Researcher: The binder covers a helix, the loop that follows it and part of another helix on a TerB family tellurite resistance protein from Flavobacterium.

The target sequence is MLNKGLRDEEKIRIDNVLKTLRSLVFVPYPLNNTEKENIENQLKEIGLDFETLSSQKNEDLITLLMKLHFDWEHLEQFGDILIEFSKDENHNFTHKALAVYEYIQQESKVFSFGINTKIASAKNRS

The starting minibinder, 92 residues long, is SPSPEDEAKLSALARRAIALMEADLRAGKLSGEQEKDTRALIALLKKMAAGEATPAENYEIQKRAVKVTLQPGIDDEIHETLISIGSILRDN

This is the structural model for those sequences.
Amino acid sequence: MLNKGLRDEEKIRIDNVLKTLRSLVFVPYPLNNTEKENIENQLKEIGLDFETLSSQKNEDLITLLMKLHFDWEHLEQFGDILIEFSKDENHNFTHKALAVYEYIQQESKVFSFGINTKIASAKNRS
Amino acid sequence: SPSPEDEAKLSALARRAIALMEADLRAGKLSGEQEKDTRALIALLKKMAAGEATPAENYEIQKRAVKVTLQPGIDDEIHETLISIGSILRDN
Repeated sequence: MLNKGLRDEEKIRIDNVLKTLRSLVFVPYPLNNTEKENIENQLKEIGLDFETLSSQKNEDLITLLMKLHFDWEHLEQFGDILIEFSKDENHNFTHKALAVYEYIQQESKVFSFGINTKIASAKNRS
Repeated sequence: SPSPEDEAKLSALARRAIALMEADLRAGKLSGEQEKDTRALIALLKKMAAGEATPAENYEIQKRAVKVTLQPGIDDEIHETLISIGSILRDN
């Protein structure tokens, strides 16, 4: 049984990884091998990697993220990161990003005009 | 090249980033290296704010913005503003 202190530390780890990933994805394209490795290492800090992102069905990815204790803000930030990955010709995560945003819209019970805009934008990209 | 709308957005974001980063410098909490990185990015952002940044300078802004956003304890508003600039540059 996990106590509250362990959950707080997991949240901080996810927060820091996502903040770092949001920084790392704004390098000019195409990503070089060092940049890809840096991103991969950050994903691995929270139990993910490019292989998992590529191979999972949309619903299975969302289930995995919830099992990893992503909260609603974490999910939105991860959707944004997936969109940025999709600007690289070697990755197409736009449908996964859309699935994440739609999951937030349907399940969070929180109104977000920002999510609606992101859903519309992701659909235009696909 | 960016659309007139994107150029206006970049100019506004650059001015906001400069103001926030200069306040950060005045607060005196950056290391010597962090201060150098911050000042180097501000110089390029001033060109962007004036509509004078070349494509090569926009490329350099993206690279330097990543480095600044990775500073330990970076202010969330600075981080968000620099990410917004990067997003527009990557869309173009």

How do they meet?

Modeller: Every structure and outcome here is computed, with none measured. Binder helices 3 and 4 lie across the target from K19 to Y29, a stretch with charged K19 and R22, polar S23, and nonpolar F26, V27 and P28. Helix 4 also reaches target E84 and K87. Each design is compared with its parent, the best so far.

Researcher: What happens with K to R at binder position 63 and I to T at position 74?

Modeller: The modelled interface deteriorates. Arginine keeps lysine's contact with target P28, adding a hydrogen bond to its backbone and a salt bridge to target E35. Position 74 still bonds to target K19 through its backbone. Binder V66 loses target F26, which may offset the gains, but neither substitution is isolated.

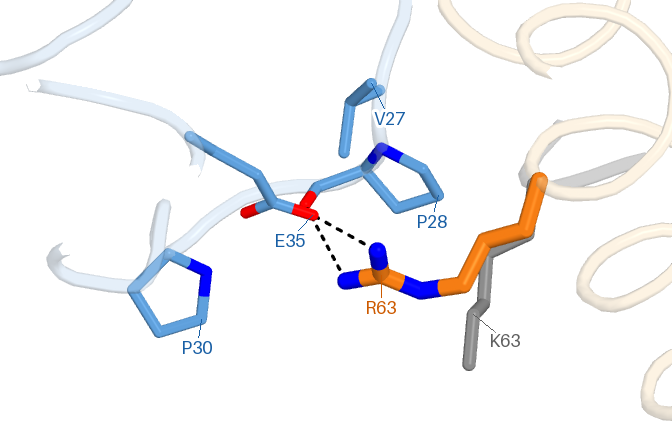
K to R at position 63, with the old side chain gray, the new one orange, and target V27, P28, P30 and E35 blue. Here and below, any dashes link polar atoms that lie close in one sampled model; only those that persist from model to model count as bonds in the text.

Researcher: And H to W at position 79 with E to W at position 80?

Modeller: This pair makes the modelled interface deteriorate. Both tryptophans touch target R22, but histidine's hydrogen bond to the target K19 backbone and glutamate's salt bridge to target R22 disappear. Bulk seems a poor replacement for those polar contacts.

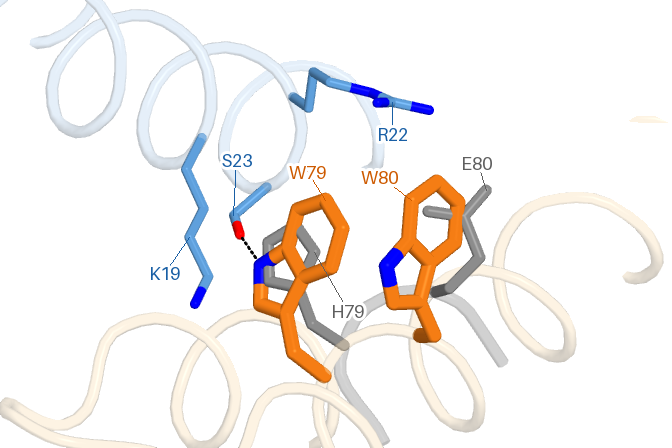
H to W at position 79 and E to W at position 80, beside target K19, R22 and S23.

Researcher: What about K to E at position 67 and S to K at position 87?

Modeller: The modelled interface improves, and this design becomes the parent. Binder K87 lies against target F26, as serine does, and adds a salt bridge to target E84 despite the nearby positive charge of target K87. That bridge may help, though binder E67, with no stable target contact, could contribute indirectly.

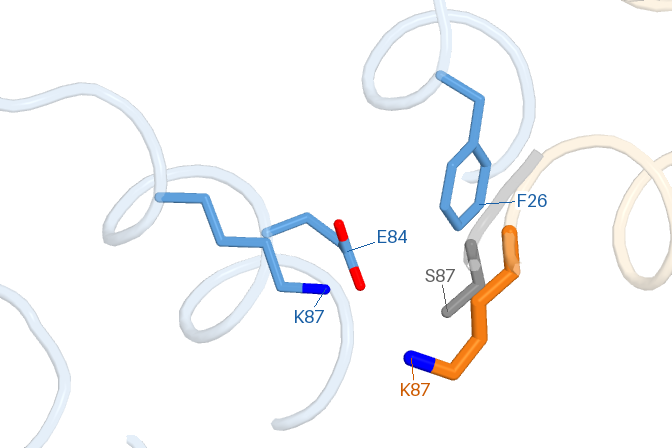
S to K at position 87, with target F26, E84 and K87.

Researcher: How do Q to Y at position 62 and H to F at position 79 fare?

Modeller: The modelled interface deteriorates sharply. Tyrosine preserves glutamine's hydrogen bond to the target F26 backbone. Phenylalanine stays against target K19 and R22 but cannot make histidine's hydrogen bonds to target K19 and S23, plausibly part of the cost.

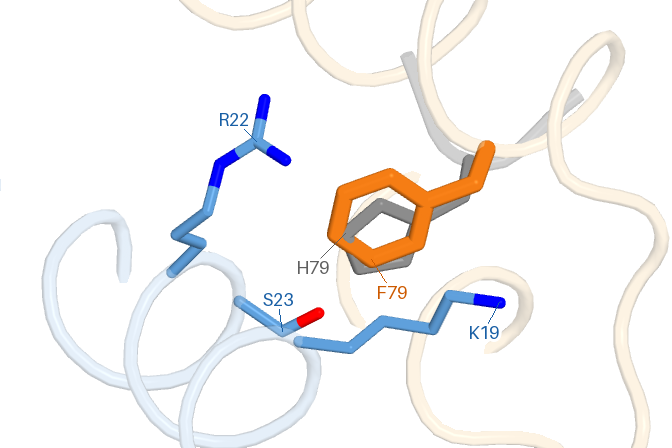
H to F at position 79, with target K19, R22 and S23.

Researcher: What does E to R at position 80 do?

Modeller: It makes the modelled interface deteriorate. Glutamate pairs with target R22, whereas arginine finds no lasting partner, suggesting that negative charge is useful here.

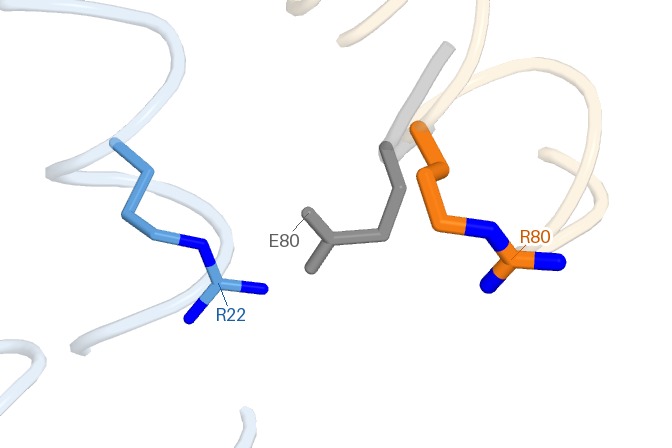
E to R at position 80, with target R22.

Researcher: And K to F at position 63 with I to K at position 83?

Modeller: The modelled interface deteriorates greatly, leaving no reliable placement for the binder. In the parent, these positions touch target P28 and F26 respectively. Burying a charge in isoleucine's place could be costly, though either substitution may contribute.

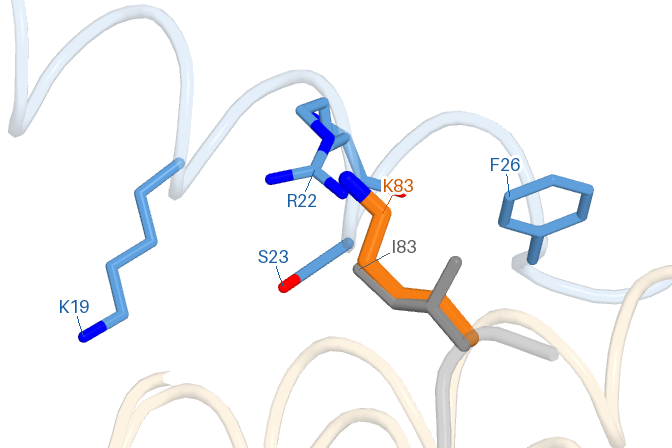
I to K at position 83, overlaid on the parent's pose, with target K19, R22, S23 and F26.

Researcher: What follows from T to L at position 69 and E to Q at position 80?

Modeller: A large deterioration of the modelled interface, with the pose uncertain. Leucine lacks the hydroxyl that bonds to target S23, and glutamine lacks the charge that pairs with target R22. Either loss could matter.

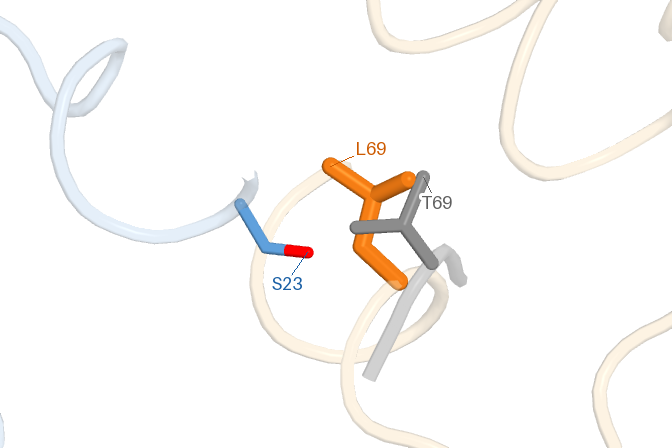
T to L at position 69, with target S23.

Researcher: How about I to Q at position 83?

Modeller: Here the modelled interface deteriorates severely. The binder adopts another pose, where glutamine touches target F26, V27 and P28 and hydrogen-bonds to target V27 and E84. The parent's arrangement probably depends on nonpolar isoleucine beside target F26.

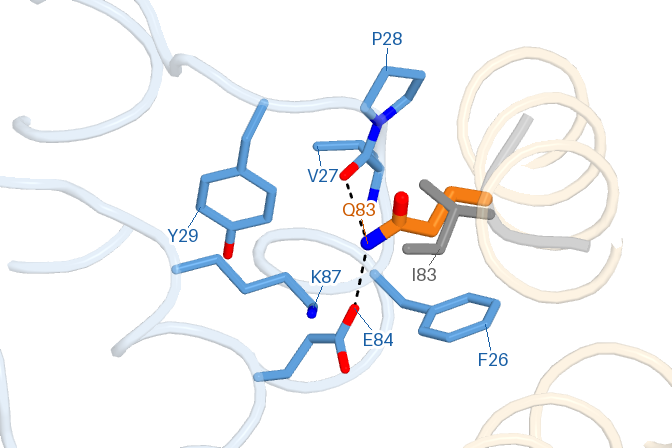
I to Q at position 83, with the parent overlaid on the new pose near target F26, V27, P28 and E84.

Researcher: And G to Y at position 86?

Modeller: The modelled interface deteriorates markedly. Glycine only grazes target F26, while tyrosine meets target V27, P28 and E35 in a different pose. Its long, rigid ring may not fit the original arrangement.

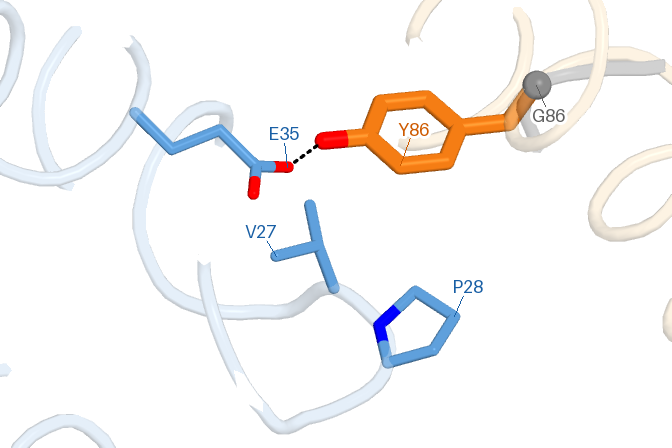
G to Y at position 86, with the parent overlaid on the new pose near target V27, P28 and E35.

Researcher: What comes of E to F at position 80?

Modeller: A steep deterioration in the modelled interface. The salt bridge to target R22 goes, and phenylalanine makes no consistent contact in return. The contacts don't explain why it fares worse than arginine.

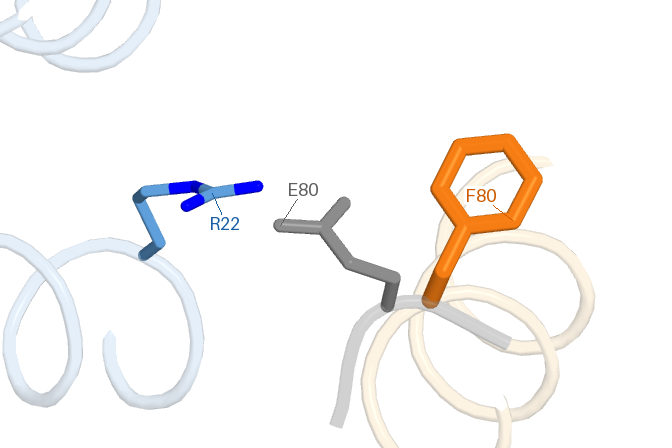
E to F at position 80, with target R22.

Researcher: What about Q to R at position 62 and Q to M at position 71?

Modeller: With these, the modelled interface deteriorates. Arginine still touches target P28 but loses glutamine's hydrogen bond to the target F26 backbone, and binder R90 stops packing against target Y29. Position 71 has no persistent target contact before or after.

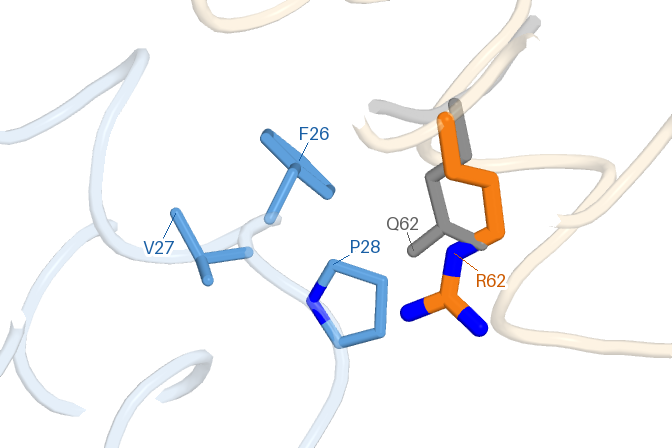
Q to R at position 62, with target F26, V27 and P28.

Researcher: And A to K at position 27 alongside Q to R at position 62?

Modeller: Again the modelled interface deteriorates. The same losses recur, and binder K87 loses its bridge to target E84. Neither residue at binder position 27 steadily touches the target. Suspicion falls on the shared arginine, although it never appears alone.

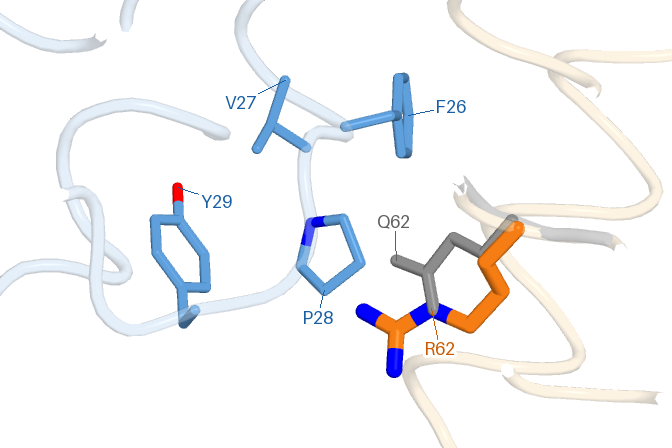
Q to R at position 62, with target F26, V27, P28 and Y29.

Researcher: How do K to R at position 63 and R to E at position 90 fare?

Modeller: The modelled interface deteriorates heavily, and no dependable pose emerges. The parent's R90 rests against target F26 and Y29, hydrogen-bonds to target V25 and Y29, and pairs with target E84. Glutamate is shorter and would be expected to repel that acid, though position 63 may share responsibility.

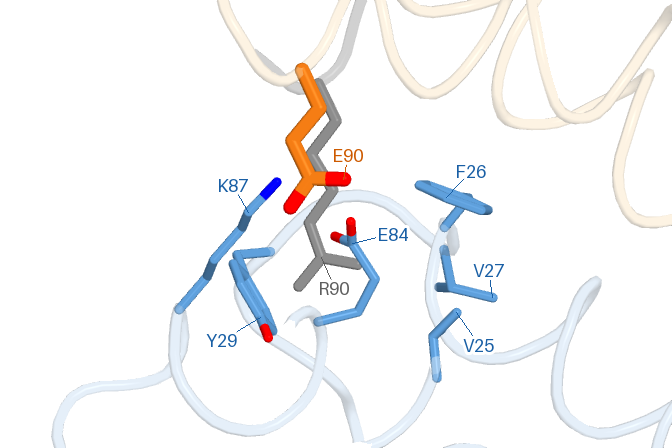
R to E at position 90, overlaid on the parent's pose, with target V25, F26, Y29 and E84.

Researcher: What happens with Q to A at position 62 and T to S at position 69?

Modeller: Together they improve the modelled interface, and both carry forward. Alanine keeps contact with target P28 but gives up the hydrogen bond to target F26, so that bond appears dispensable. Serine retains threonine's bond to target S23, and binder K63 gains a salt bridge to target E35. Smaller side chains may ease the fit, but their contributions can't be separated.

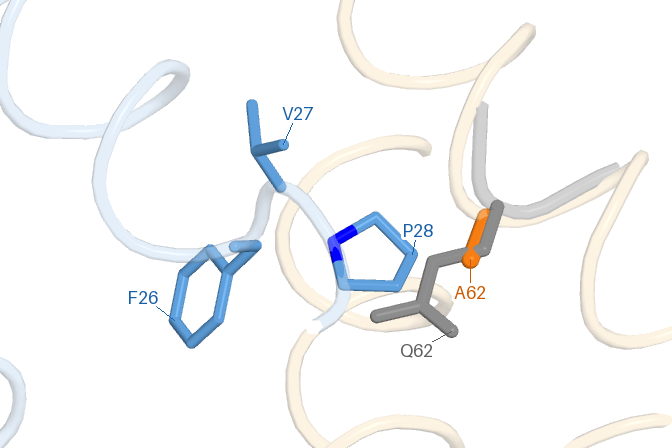
Q to A at position 62, with target F26, V27 and P28.

Researcher: And A to M at position 62 with H to W at position 79?

Modeller: The modelled interface deteriorates substantially. Methionine touches target P28 as alanine does. Tryptophan keeps a hydrogen bond to target S23 but loses histidine's bond to the target K19 backbone. Binder I74 and E80 also lose their links to target K19 and R22 respectively, perhaps through crowding.

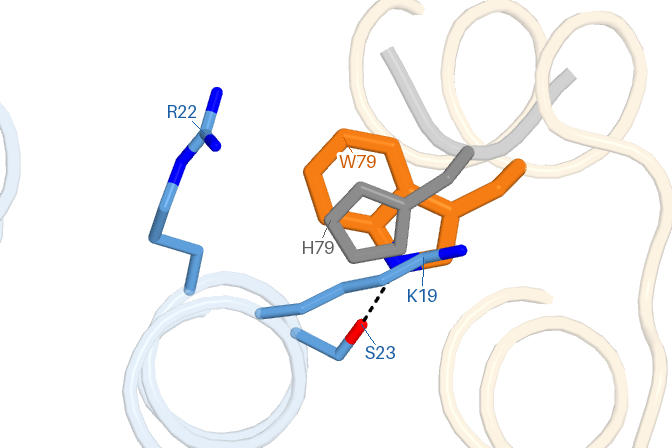
H to W at position 79, with target K19, R22 and S23.

Researcher: What about V to Y at position 66 and K to F at position 87?

Modeller: There is a severe deterioration of the modelled interface, and the binder's placement becomes unclear. The parent's valine nestles against target S23, F26 and V27, and its lysine against target F26. Aromatic rings may overfill either space.

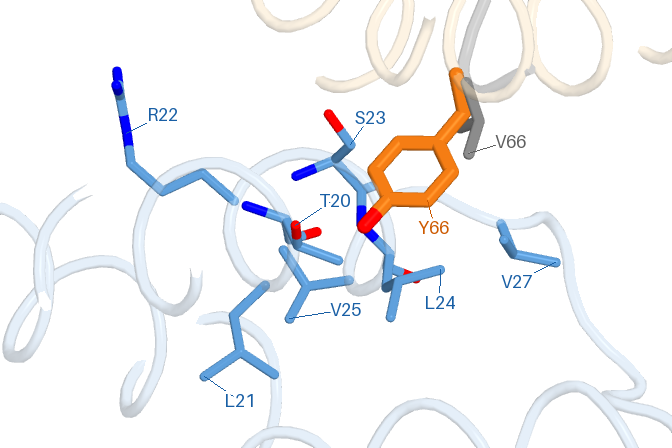
V to Y at position 66, overlaid on the parent's pose, with target S23, L24 and V27.

Researcher: What does L to A at position 70 do?

Modeller: The modelled interface deteriorates drastically, without a trustworthy pose. Leucine covers target T20 and S23, and alanine is probably too short to supply that packing.

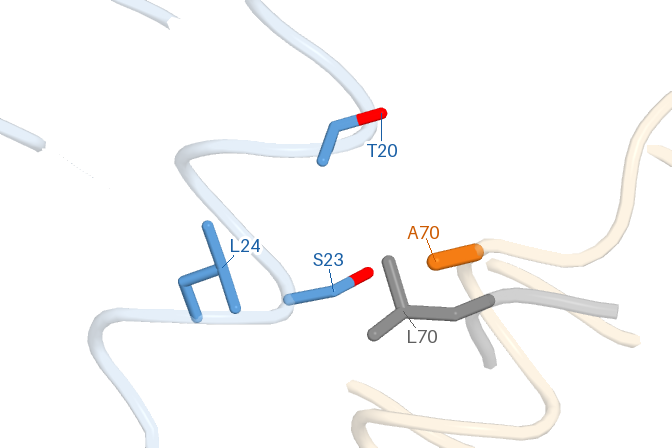
L to A at position 70, with target T20, S23 and L24.

Researcher: And G to L at position 86?

Modeller: The modelled interface improves, giving a new parent. Leucine packs against target F26, which glycine hardly reaches. Binder R90 gains bonds to target V27 and E84, while binder A62, K63 and V66 give up some contacts. Leucine seems to fill a gap that cannot accommodate tyrosine.

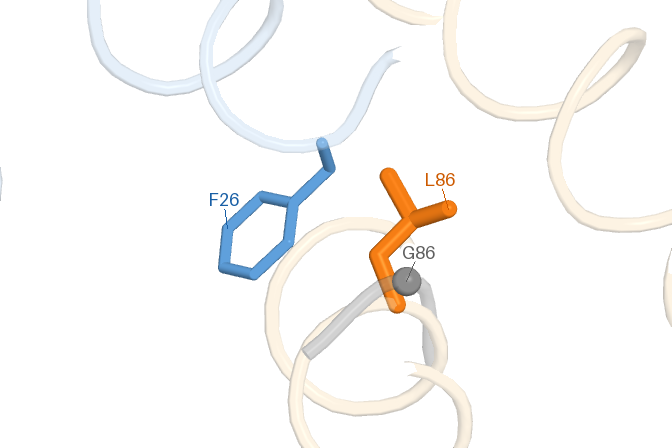
G to L at position 86, with target F26.

Researcher: How about I to D at position 83 and L to N at position 86?

Modeller: This pair makes the modelled interface deteriorate sharply. Aspartate bonds to target R22 and S23 but gives up isoleucine's packing against target F26. Asparagine still touches that ring, while binder V66 loses it. The new polar bonds apparently cannot replace nonpolar cover.

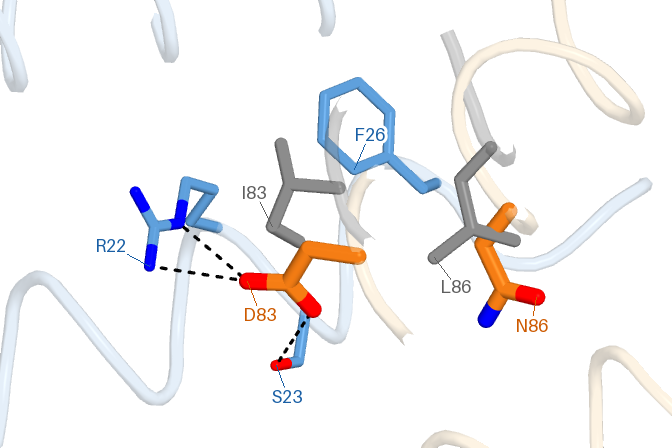
I to D at position 83 and L to N at position 86, with target R22, S23 and F26.

Researcher: Which design is best overall?

Modeller: The one combining Q to A at position 62, K to E at position 67, T to S at position 69, G to L at position 86 and S to K at position 87. Its modelled interface improves greatly on the start and is predicted with confidence.

Its sequence is SPSPEDEAKLSALARRAIALMEADLRAGKLSGEQEKDTRALIALLKKMAAGEATPAENYEIAKRAVEVSLQPGIDDEIHETLISILKILRDN

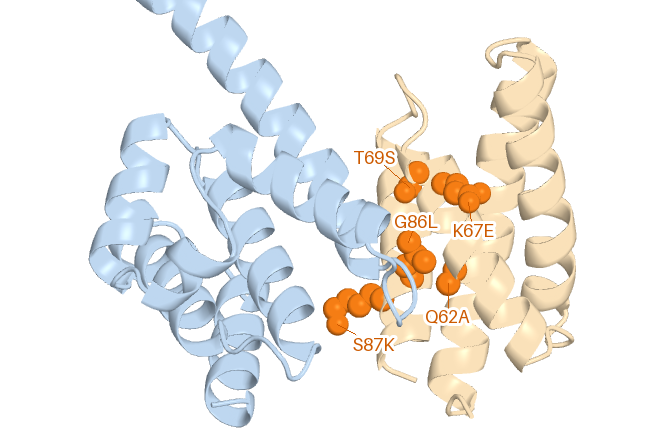
The whole final complex, with the target pale blue, the binder pale orange and side chains that differ from the start as orange spheres.

Researcher: What does this target want from a binder?

Modeller: The predictions favor aliphatic side chains around target F26, supplied by binder V66, I83 and L86, with binder L70 covering the target helix nearby. They also favor well-fitted polar partners: a small hydroxyl at position 69 for target S23, histidine at 79 for target S23 and the K19 backbone, and glutamate at 80 for target R22. Arginine at 90 links the target's backbone, aromatic rings and E84. Alanine at 62 and lysine at 87 fit too, although their support, like that for positions 66, 69, 79 and 90, comes from paired substitutions.

The predictions argue against polar residues at 83, tyrosine at 86, shortening 70 and removing the acid at 80, and more tentatively against bulk at 62, 66 or 79. Extra hydrogen bonds and salt bridges are not expected to help if they cost the nonpolar packing around target F26.